# Side-chain changes in a nanobody against a PadR family regulator

The target is a DNA-binding transcriptional regulator of the PadR family, from Bacillota.

Target sequence: MPKVQESPLTETAFLILLAMYKPNHGYGVMQFVMEKTKGRVVFGPGTLYGAINNLAKKGWIKALPAESGERKKEYIITDLGRLQVEAEMKRLREVYRIGEEILKNKGVEIDEKI

Starting nanobody, numbered sequentially rather than by an antibody scheme: EVQLLESGGGEVQPGGSLRLSCAASGFTISDDIMSWYRQAPGKQREWVSVILPDGTTLYAESVKGRFTISRDNAKNTLYLQMSSLRAEDTAVYYCAKTDSDLVISIKYWGQGTLVTVKP

This is the structural model for those sequences.
Amino acid sequence: MPKVQESPLTETAFLILLAMYKPNHGYGVMQFVMEKTKGRVVFGPGTLYGAINNLAKKGWIKALPAESGERKKEYIITDLGRLQVEAEMKRLREVYRIGEEILKNKGVEIDEKI
Amino acid sequence: EVQLLESGGGEVQPGGSLRLSCAASGFTISDDIMSWYRQAPGKQREWVSVILPDGTTLYAESVKGRFTISRDNAKNTLYLQMSSLRAEDTAVYYCAKTDSDLVISIKYWGQGTLVTVKP
């Protein structure tokens, strides 16, 4: 039985999994990631499809049956995939809290404008 | 050497149109991911639109239906046709080149062209 991965997820894997909480296809994932990161992250098509295939092989997303012959192949996150996302969120929250504590105590602010 | 030169900016009334151009040299634009970004005063630079090597286009929700990205491969030039312009579209617009790789860590930028939508 696959279990939660013990090492951090890549930003790529994490963002793709998030994009798949609803049925989605490769161009929809590109749209989601570009919108959410304001274009900081841009996936190349070949690498994106390779990452999708890898996540499907791990059982973290699954392909949905084609309901229309014109629809692109869609995927959705599985229960196992959700466990990976939740574990990663916990890890990121811990790391963020450590950084926030140290930087706040040093009077450092992160300027989101650049 | 990669160079990108934006042009076509200017002042326009709300509801108006402009066509931005980006003349590229040092690479073939059809081989790469080409994008438009914009930065309003005091704000973070944000993605506007992208065209992939296979011709697929994507748009930020804020501009979808109003802006059209295109390219002329013979002229090695990227375009952004903007219509139904609004005050919130006022920004410096940048052309960007990104390799087709998964990790987009390096972008090449032009100097930008200013679009001002007057009230």

Every structure and every effect on binding described here comes from computation, not experiment.

1. The first variant makes Ile33→Thr/Thr56→Arg/Tyr59→Phe/Ile104→Leu in the starting nanobody, our initial parent. There, Ile33 rests on target Val42, Thr56 packs against and hydrogen-bonds to target Tyr27, the Tyr59 backbone bonds to target Gln31, and Ile104 grazes target Arg40. Computed binding goes down sharply, and the parent stays. The variant cannot be placed reliably on the target, so no contacts are available to explain the loss.

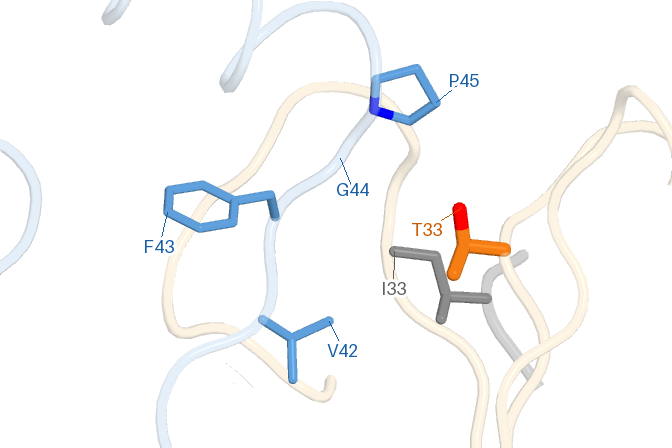
Ile33→Thr near target Val42, Phe43 and Gly44, with the old side chain gray, the new one orange and target residues blue. Throughout, dashed lines are the polar contacts of just the one model drawn; the text goes by what most predictions agree on, which may be fewer bonds.

2. Leu52→Tyr replaces a CDR2 leucine that lies against target Met30. The change is expected to enhance affinity, and this variant becomes the parent. Tyr52 keeps the Met30 contact and also reaches target Tyr27 and Pro45. Its broad ring probably covers this largely nonpolar patch more fully than leucine can.

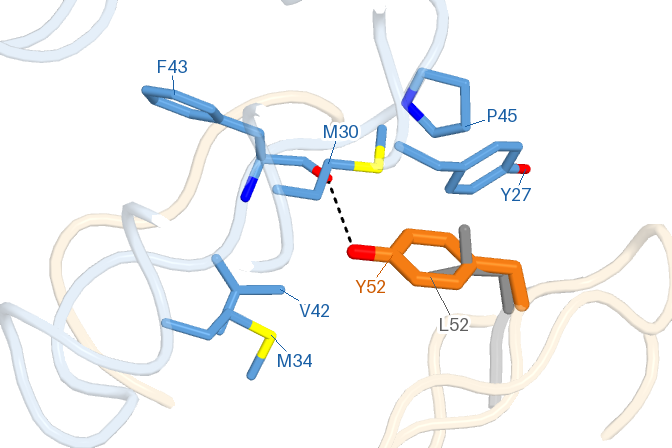
Leu52→Tyr among target Tyr27, Met30, Phe43 and Pro45.

3. In CDR3, Leu102→Ala shortens a side chain that only brushes target Thr47. Computed binding is essentially unchanged, so the parent is kept. Ala102 makes glancing contact with target Gly44 and Thr47, and the leucine's extra carbons appear to contribute little.

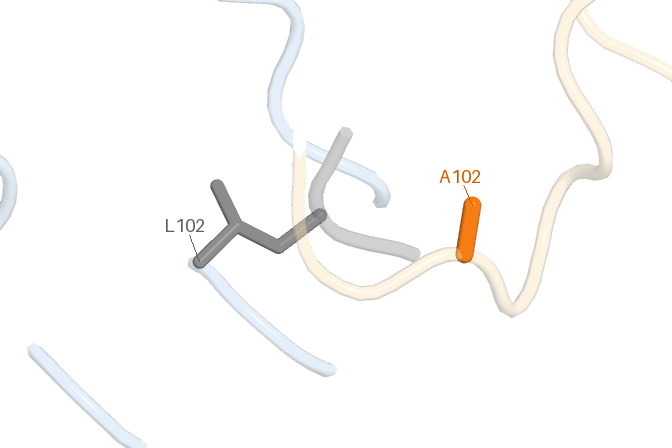
Leu102→Ala, with the old binder superimposed on the new pose.

4. Thr98→Ile/Leu102→Ala pairs that shortening, near target Thr47, with a change to a CDR3 threonine that sits against target Val42. Computed binding goes up, and both changes are carried forward. Ile98 still meets Val42, while Ala102 hardly reaches Thr47. Because the alanine alone is neutral, Ile98 is the likely source of the gain: a wholly hydrocarbon side chain should suit a valine neighbor better than one bearing a hydroxyl.

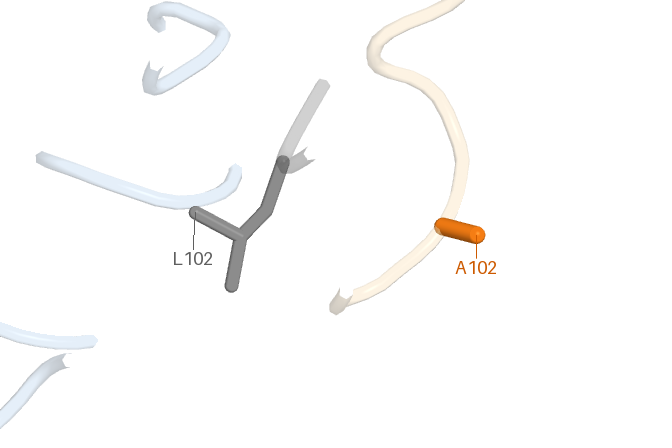
The Leu102→Ala site in this variant, with the old binder overlaid on the new pose.

5. Next comes Tyr52→Trp/Thr56→Ile/Tyr59→Gly/Ile98→Leu. The parent's Tyr52 touches target Tyr27, Met30 and Pro45 and now hydrogen-bonds to the target Phe43 backbone; Thr56, Tyr59 and Ile98 meet target Tyr27, Gln31 and Val42, respectively. The set is expected to reduce affinity and is dropped. Trp52 trades Tyr27 for target Met34, and Ile56 touches Tyr27 without threonine's hydrogen bond, while Gly59 and Leu98 keep the same partners. A looser hold on Tyr27 may contribute, though no change is isolated.

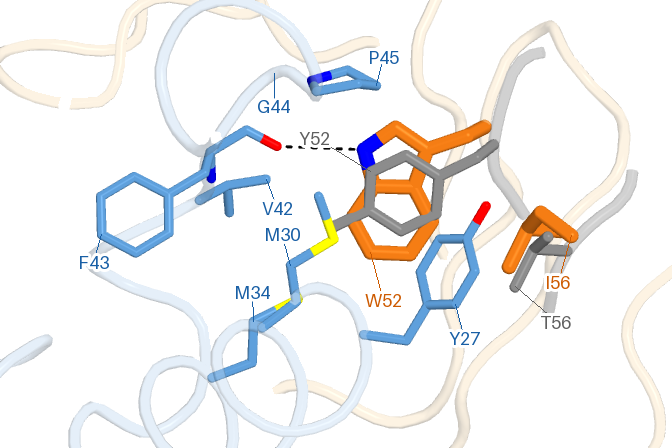
Tyr52→Trp/Thr56→Ile beside target Tyr27, Met30, Met34 and Pro45.

6. Tyr59→Thr/Val103→Gly/Ser105→Thr/Lys107→His mostly alters CDR3. In the parent, the Tyr59 backbone bonds to target Gln31, Val103 has no lasting partner, Ser105 grazes target Val42, and Lys107 bonds to the target Arg40 backbone. Together the changes are expected to enhance affinity, and all enter the parent. Thr105 packs against Arg40 and Val42 and bonds to the Val42 backbone, as binder Ser100 now does too. His107 lies on Arg40 and bonds to the target Gly39 backbone. Thr59 keeps its backbone bond, and Gly103 skims target Thr12 and Thr47. In the framework, Trp47 gains contact with Gln31, while Glu61 sits near the like charge of target Glu35. A closer fit along the target loop plausibly outweighs that repulsion, but the credit belongs to the set.

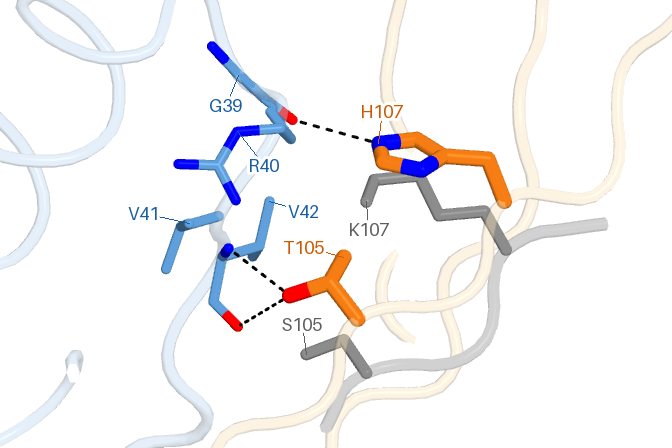
Lys107→His/Ser105→Thr along target Gly39, Arg40, Val41 and Val42.

7. Leu58→Glu changes a CDR2 residue nestled against Tyr27, Met30 and Met34 of a target helix. Computed binding goes down steeply, and the leucine stays. No dependable model of the complex emerges. The likely problem is that a carboxylate is costly to strip of water, and this greasy patch offers no positive charge in return.

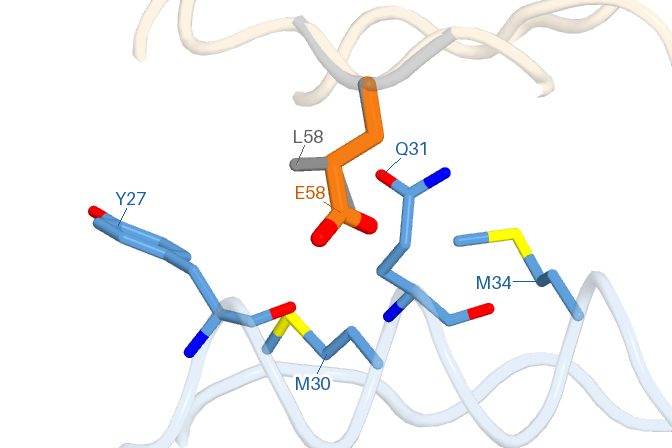
Leu58→Glu, overlaid on the parent's pose, with target Tyr27, Met30, Gln31 and Met34.

8. Tyr52→Pro/Ser100→His replaces the ring that contacts target Met30, Phe43 and Pro45, along with a serine that hydrogen-bonds to the backbone of target Val42 and Gly44. This pair is expected to reduce affinity greatly and is discarded. The binding arrangement is too uncertain to read. Proline might distort CDR2 as well as remove the aromatic surface, and histidine might crowd the target loop.

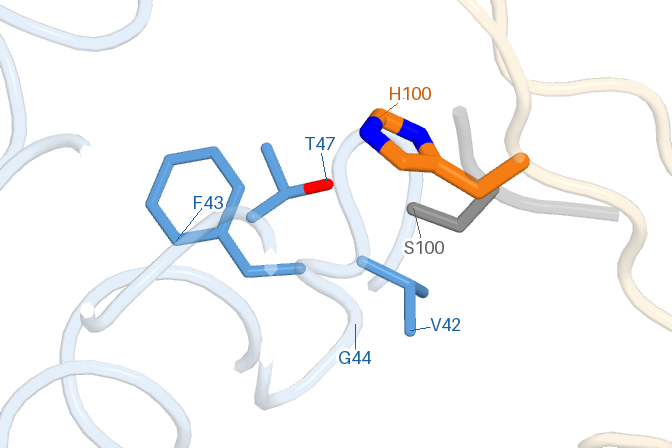
Ser100→His, overlaid on the parent's pose, near target Val42, Phe43, Gly44 and Thr47.

9. Ile33→Trp/Thr59→His/Ser100→Met/His107→Lys involves all three CDRs. Ile33 rests on target Val42, Thr59 bonds to target Gln31, Ser100 to target Val42 and Gly44, and His107 engages target Gly39 and Arg40. Computed binding goes down a long way, leaving the parent in place. Trp33 spreads over target Val42, Phe43 and Gly44, His59 keeps the backbone bond, and Lys107 bonds to Arg40. However, Met100 only grazes Val42, binder Thr105 loses its bond there, and binder Leu58 and Glu61 lose some packing on the helix. The added bulk may push the target loop away from its partners.

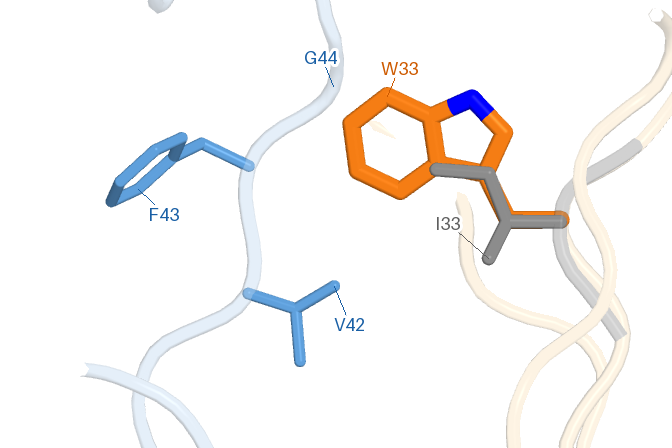
Ile33→Trp next to target Val42, Phe43 and Gly44.

10. Thr105→Trp enlarges a residue that packs against target Arg40 and Val42 and bonds to the Val42 backbone. The change is expected to reduce affinity and is not kept. Trp105 instead bonds to the Arg40 backbone and lies on target Val41 and Phe43, while binder Leu58 loses target Met34. Compact threonine seems to fit this loop in a way that the large ring's new contacts do not replace.

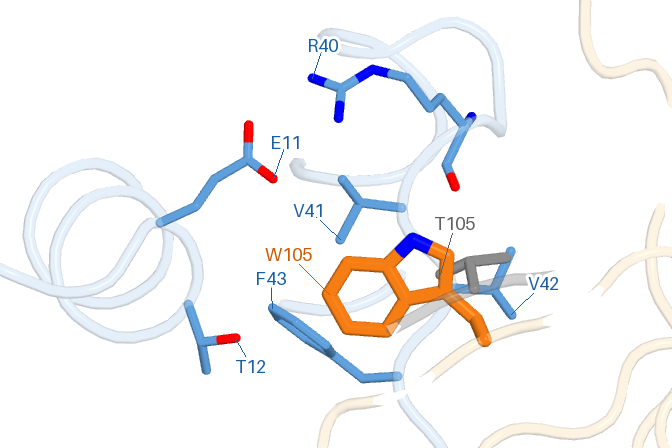
Thr105→Trp with target Arg40, Val41, Val42 and Phe43.

11. Tyr52→Ile/Leu58→Val puts smaller, β-branched residues into CDR2, where Tyr52 contacts target Met30, Phe43 and Pro45 and Leu58 covers target Tyr27, Met30 and Met34. Computed binding goes down markedly, so the parent stands. Ile52 now touches Tyr27, Val58 touches target Gln31, and binder Trp47 loses target Gly39. Neither new residue packs against Met30, which suggests that reach and shape matter here as well as hydrophobicity.

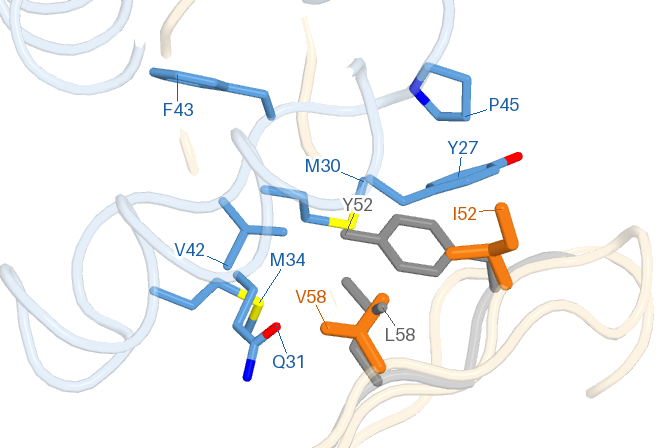
Tyr52→Ile/Leu58→Val facing target Tyr27, Met30, Gln31 and Met34.

12. In Tyr52→Arg/Asp54→Arg/Thr56→Ile/Ile98→Met, the outgoing residues are the ring on target Met30 and Pro45, an aspartate grazing target Tyr27, a threonine bonded to that tyrosine, and an isoleucine on target Val42. The combination is expected to reduce affinity severely and is set aside. It yields no trustworthy placement. Putting a charge on the nonpolar patch under position 52 is one plausible cause among several.

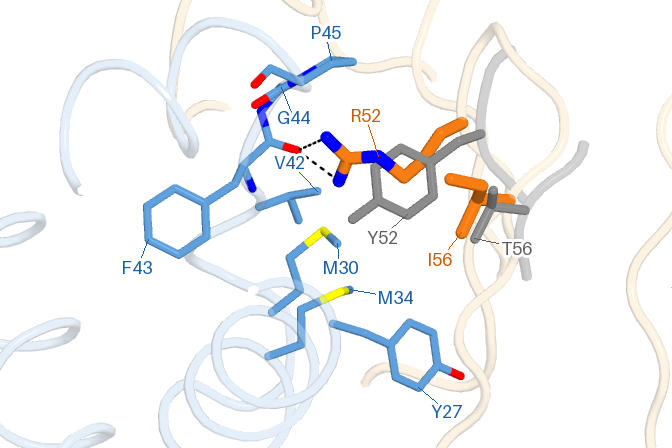
Tyr52→Arg/Thr56→Ile near target Tyr27, Met30, Phe43 and Pro45.

13. Tyr52→Phe removes just the hydroxyl from a residue that bonds to the target Phe43 backbone and lies on target Met30 and Pro45. Computed binding holds about level, and the parent keeps tyrosine. Phe52 retains Met30 but loses the bond and the Pro45 contact, and binder Leu58 loses target Met34. An aromatic ring against Met30 therefore seems to supply most of this position's value.

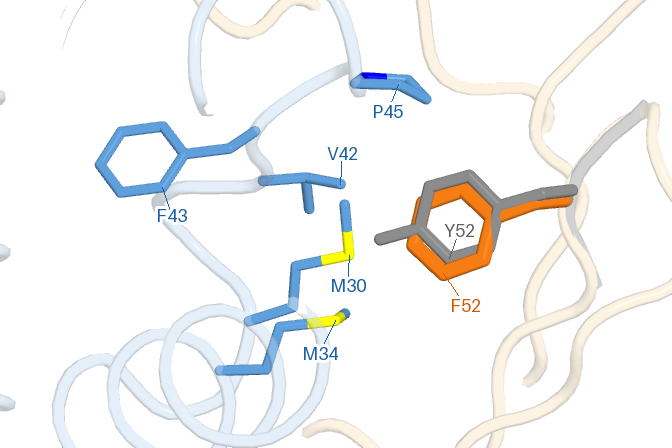
Tyr52→Phe among target Met30, Met34, Phe43 and Pro45.

14. Thr56→Val/Ser100→Ala also removes hydroxyls, from residues bonded respectively to target Tyr27 and to the backbone of target Val42 and Gly44. Affinity is expected to stay much the same, and neither change is adopted. Val56 still packs against Tyr27, and Ala100 settles on Val42. The lost hydrogen bonds may be worth little because they compete with water, or nonpolar contact may compensate for them.

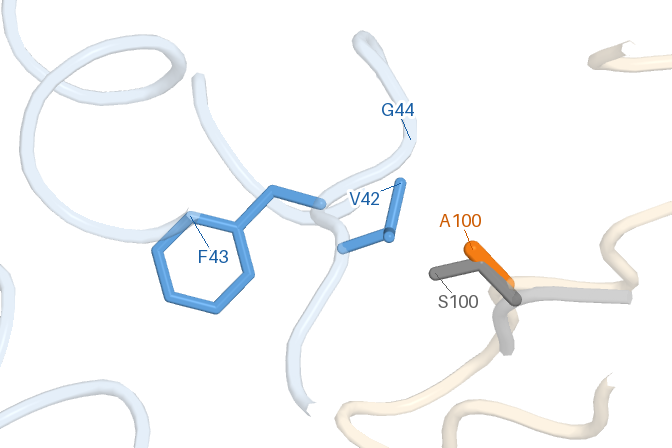
Ser100→Ala beside target Val42, Phe43 and Gly44.

15. Thr56→Ser/Gly103→Ala/Thr105→Ala/His107→Trp alters the partner of target Tyr27, a glycine skimming target Thr12 and Thr47, and the residues holding target Gly39, Arg40 and Val42. Computed binding goes down by a wide margin, and the parent remains. Ser56 preserves the Tyr27 contacts, but neither alanine engages the target steadily, and Trp107 shifts to Val42. Binder Ser100 loses its Val42 bond, while binder Trp47 and Leu58 lose some helix packing. The pattern points more toward the CDR3 changes than toward Ser56.

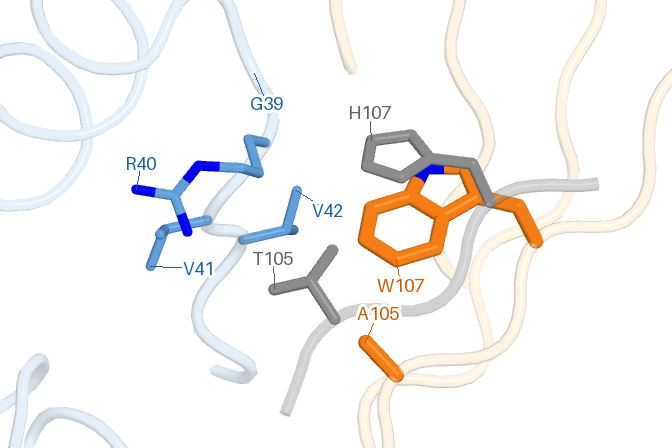
His107→Trp/Thr105→Ala along target Gly39, Arg40, Val41 and Val42.

16. Thr59→Asn changes a residue whose backbone bonds to target Gln31. Computed binding hardly moves, and threonine is retained. Asn59 makes the same bond, although binder Leu58 loses target Met34. A main-chain contact can be supplied by many residues, which probably explains the tolerance.

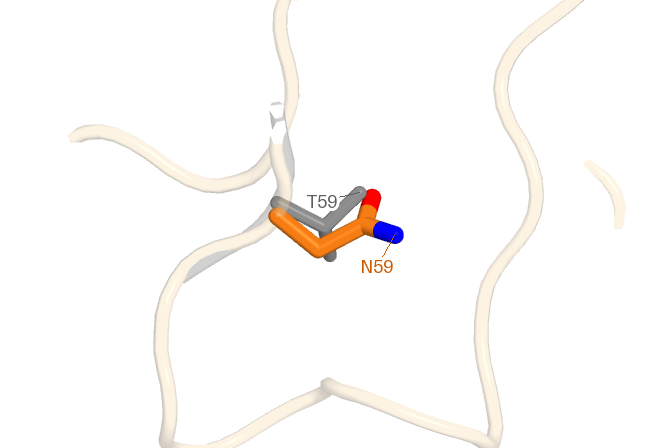
Thr59→Asn in the binder's CDR2.

The best design overall is variant 6, carrying Leu52→Tyr/Tyr59→Thr/Thr98→Ile/Leu102→Ala/Val103→Gly/Ser105→Thr/Lys107→His. These changes are expected to enhance affinity greatly over the start, and the interface is modelled with confidence.

Final sequence: EVQLLESGGGEVQPGGSLRLSCAASGFTISDDIMSWYRQAPGKQREWVSVIYPDGTTLTAESVKGRFTISRDNAKNTLYLQMSSLRAEDTAVYYCAKIDSDAGITIHYWGQGTLVTVKP

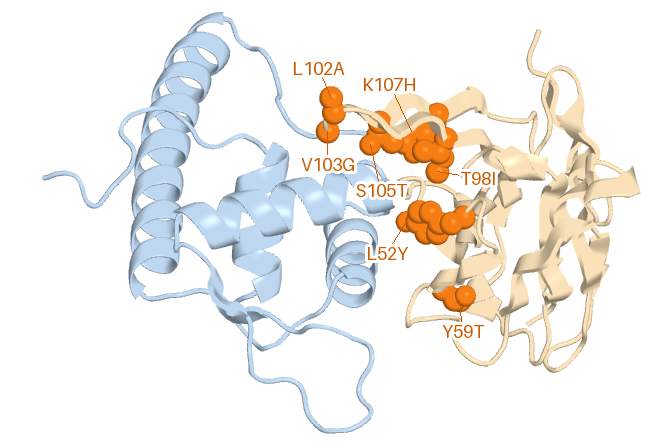
The whole final complex, with the target pale blue, the binder pale orange and side chains that differ from the start as orange spheres.

The predictions favor a binder that covers the target helix around Tyr27, Met30 and Met34 while following the target loop from Lys38 to Gly44. Facing the helix, they favor tyrosine or phenylalanine at binder position 52 and leucine at 58. Position 56 accepts threonine or, alongside Ala100, valine, and position 59 works through its backbone. Framework Tyr37, Glu46 and Trp47 meet the target around Lys38 and Gly39, though no variant tests them.

Along the loop, the predictions favor isoleucine at binder position 98, joining Ile33 on target Val42, with a small residue at 100, threonine at 105 and histidine at 107. Support for the choices at 33, 100 and 107 comes only from combined changes. The clearest things to avoid are glutamate at 58 and tryptophan at 105. Combinations that remove the aromatic ring at 52, or add bulk at 33, 100 or 107, are also predicted to bind much more weakly.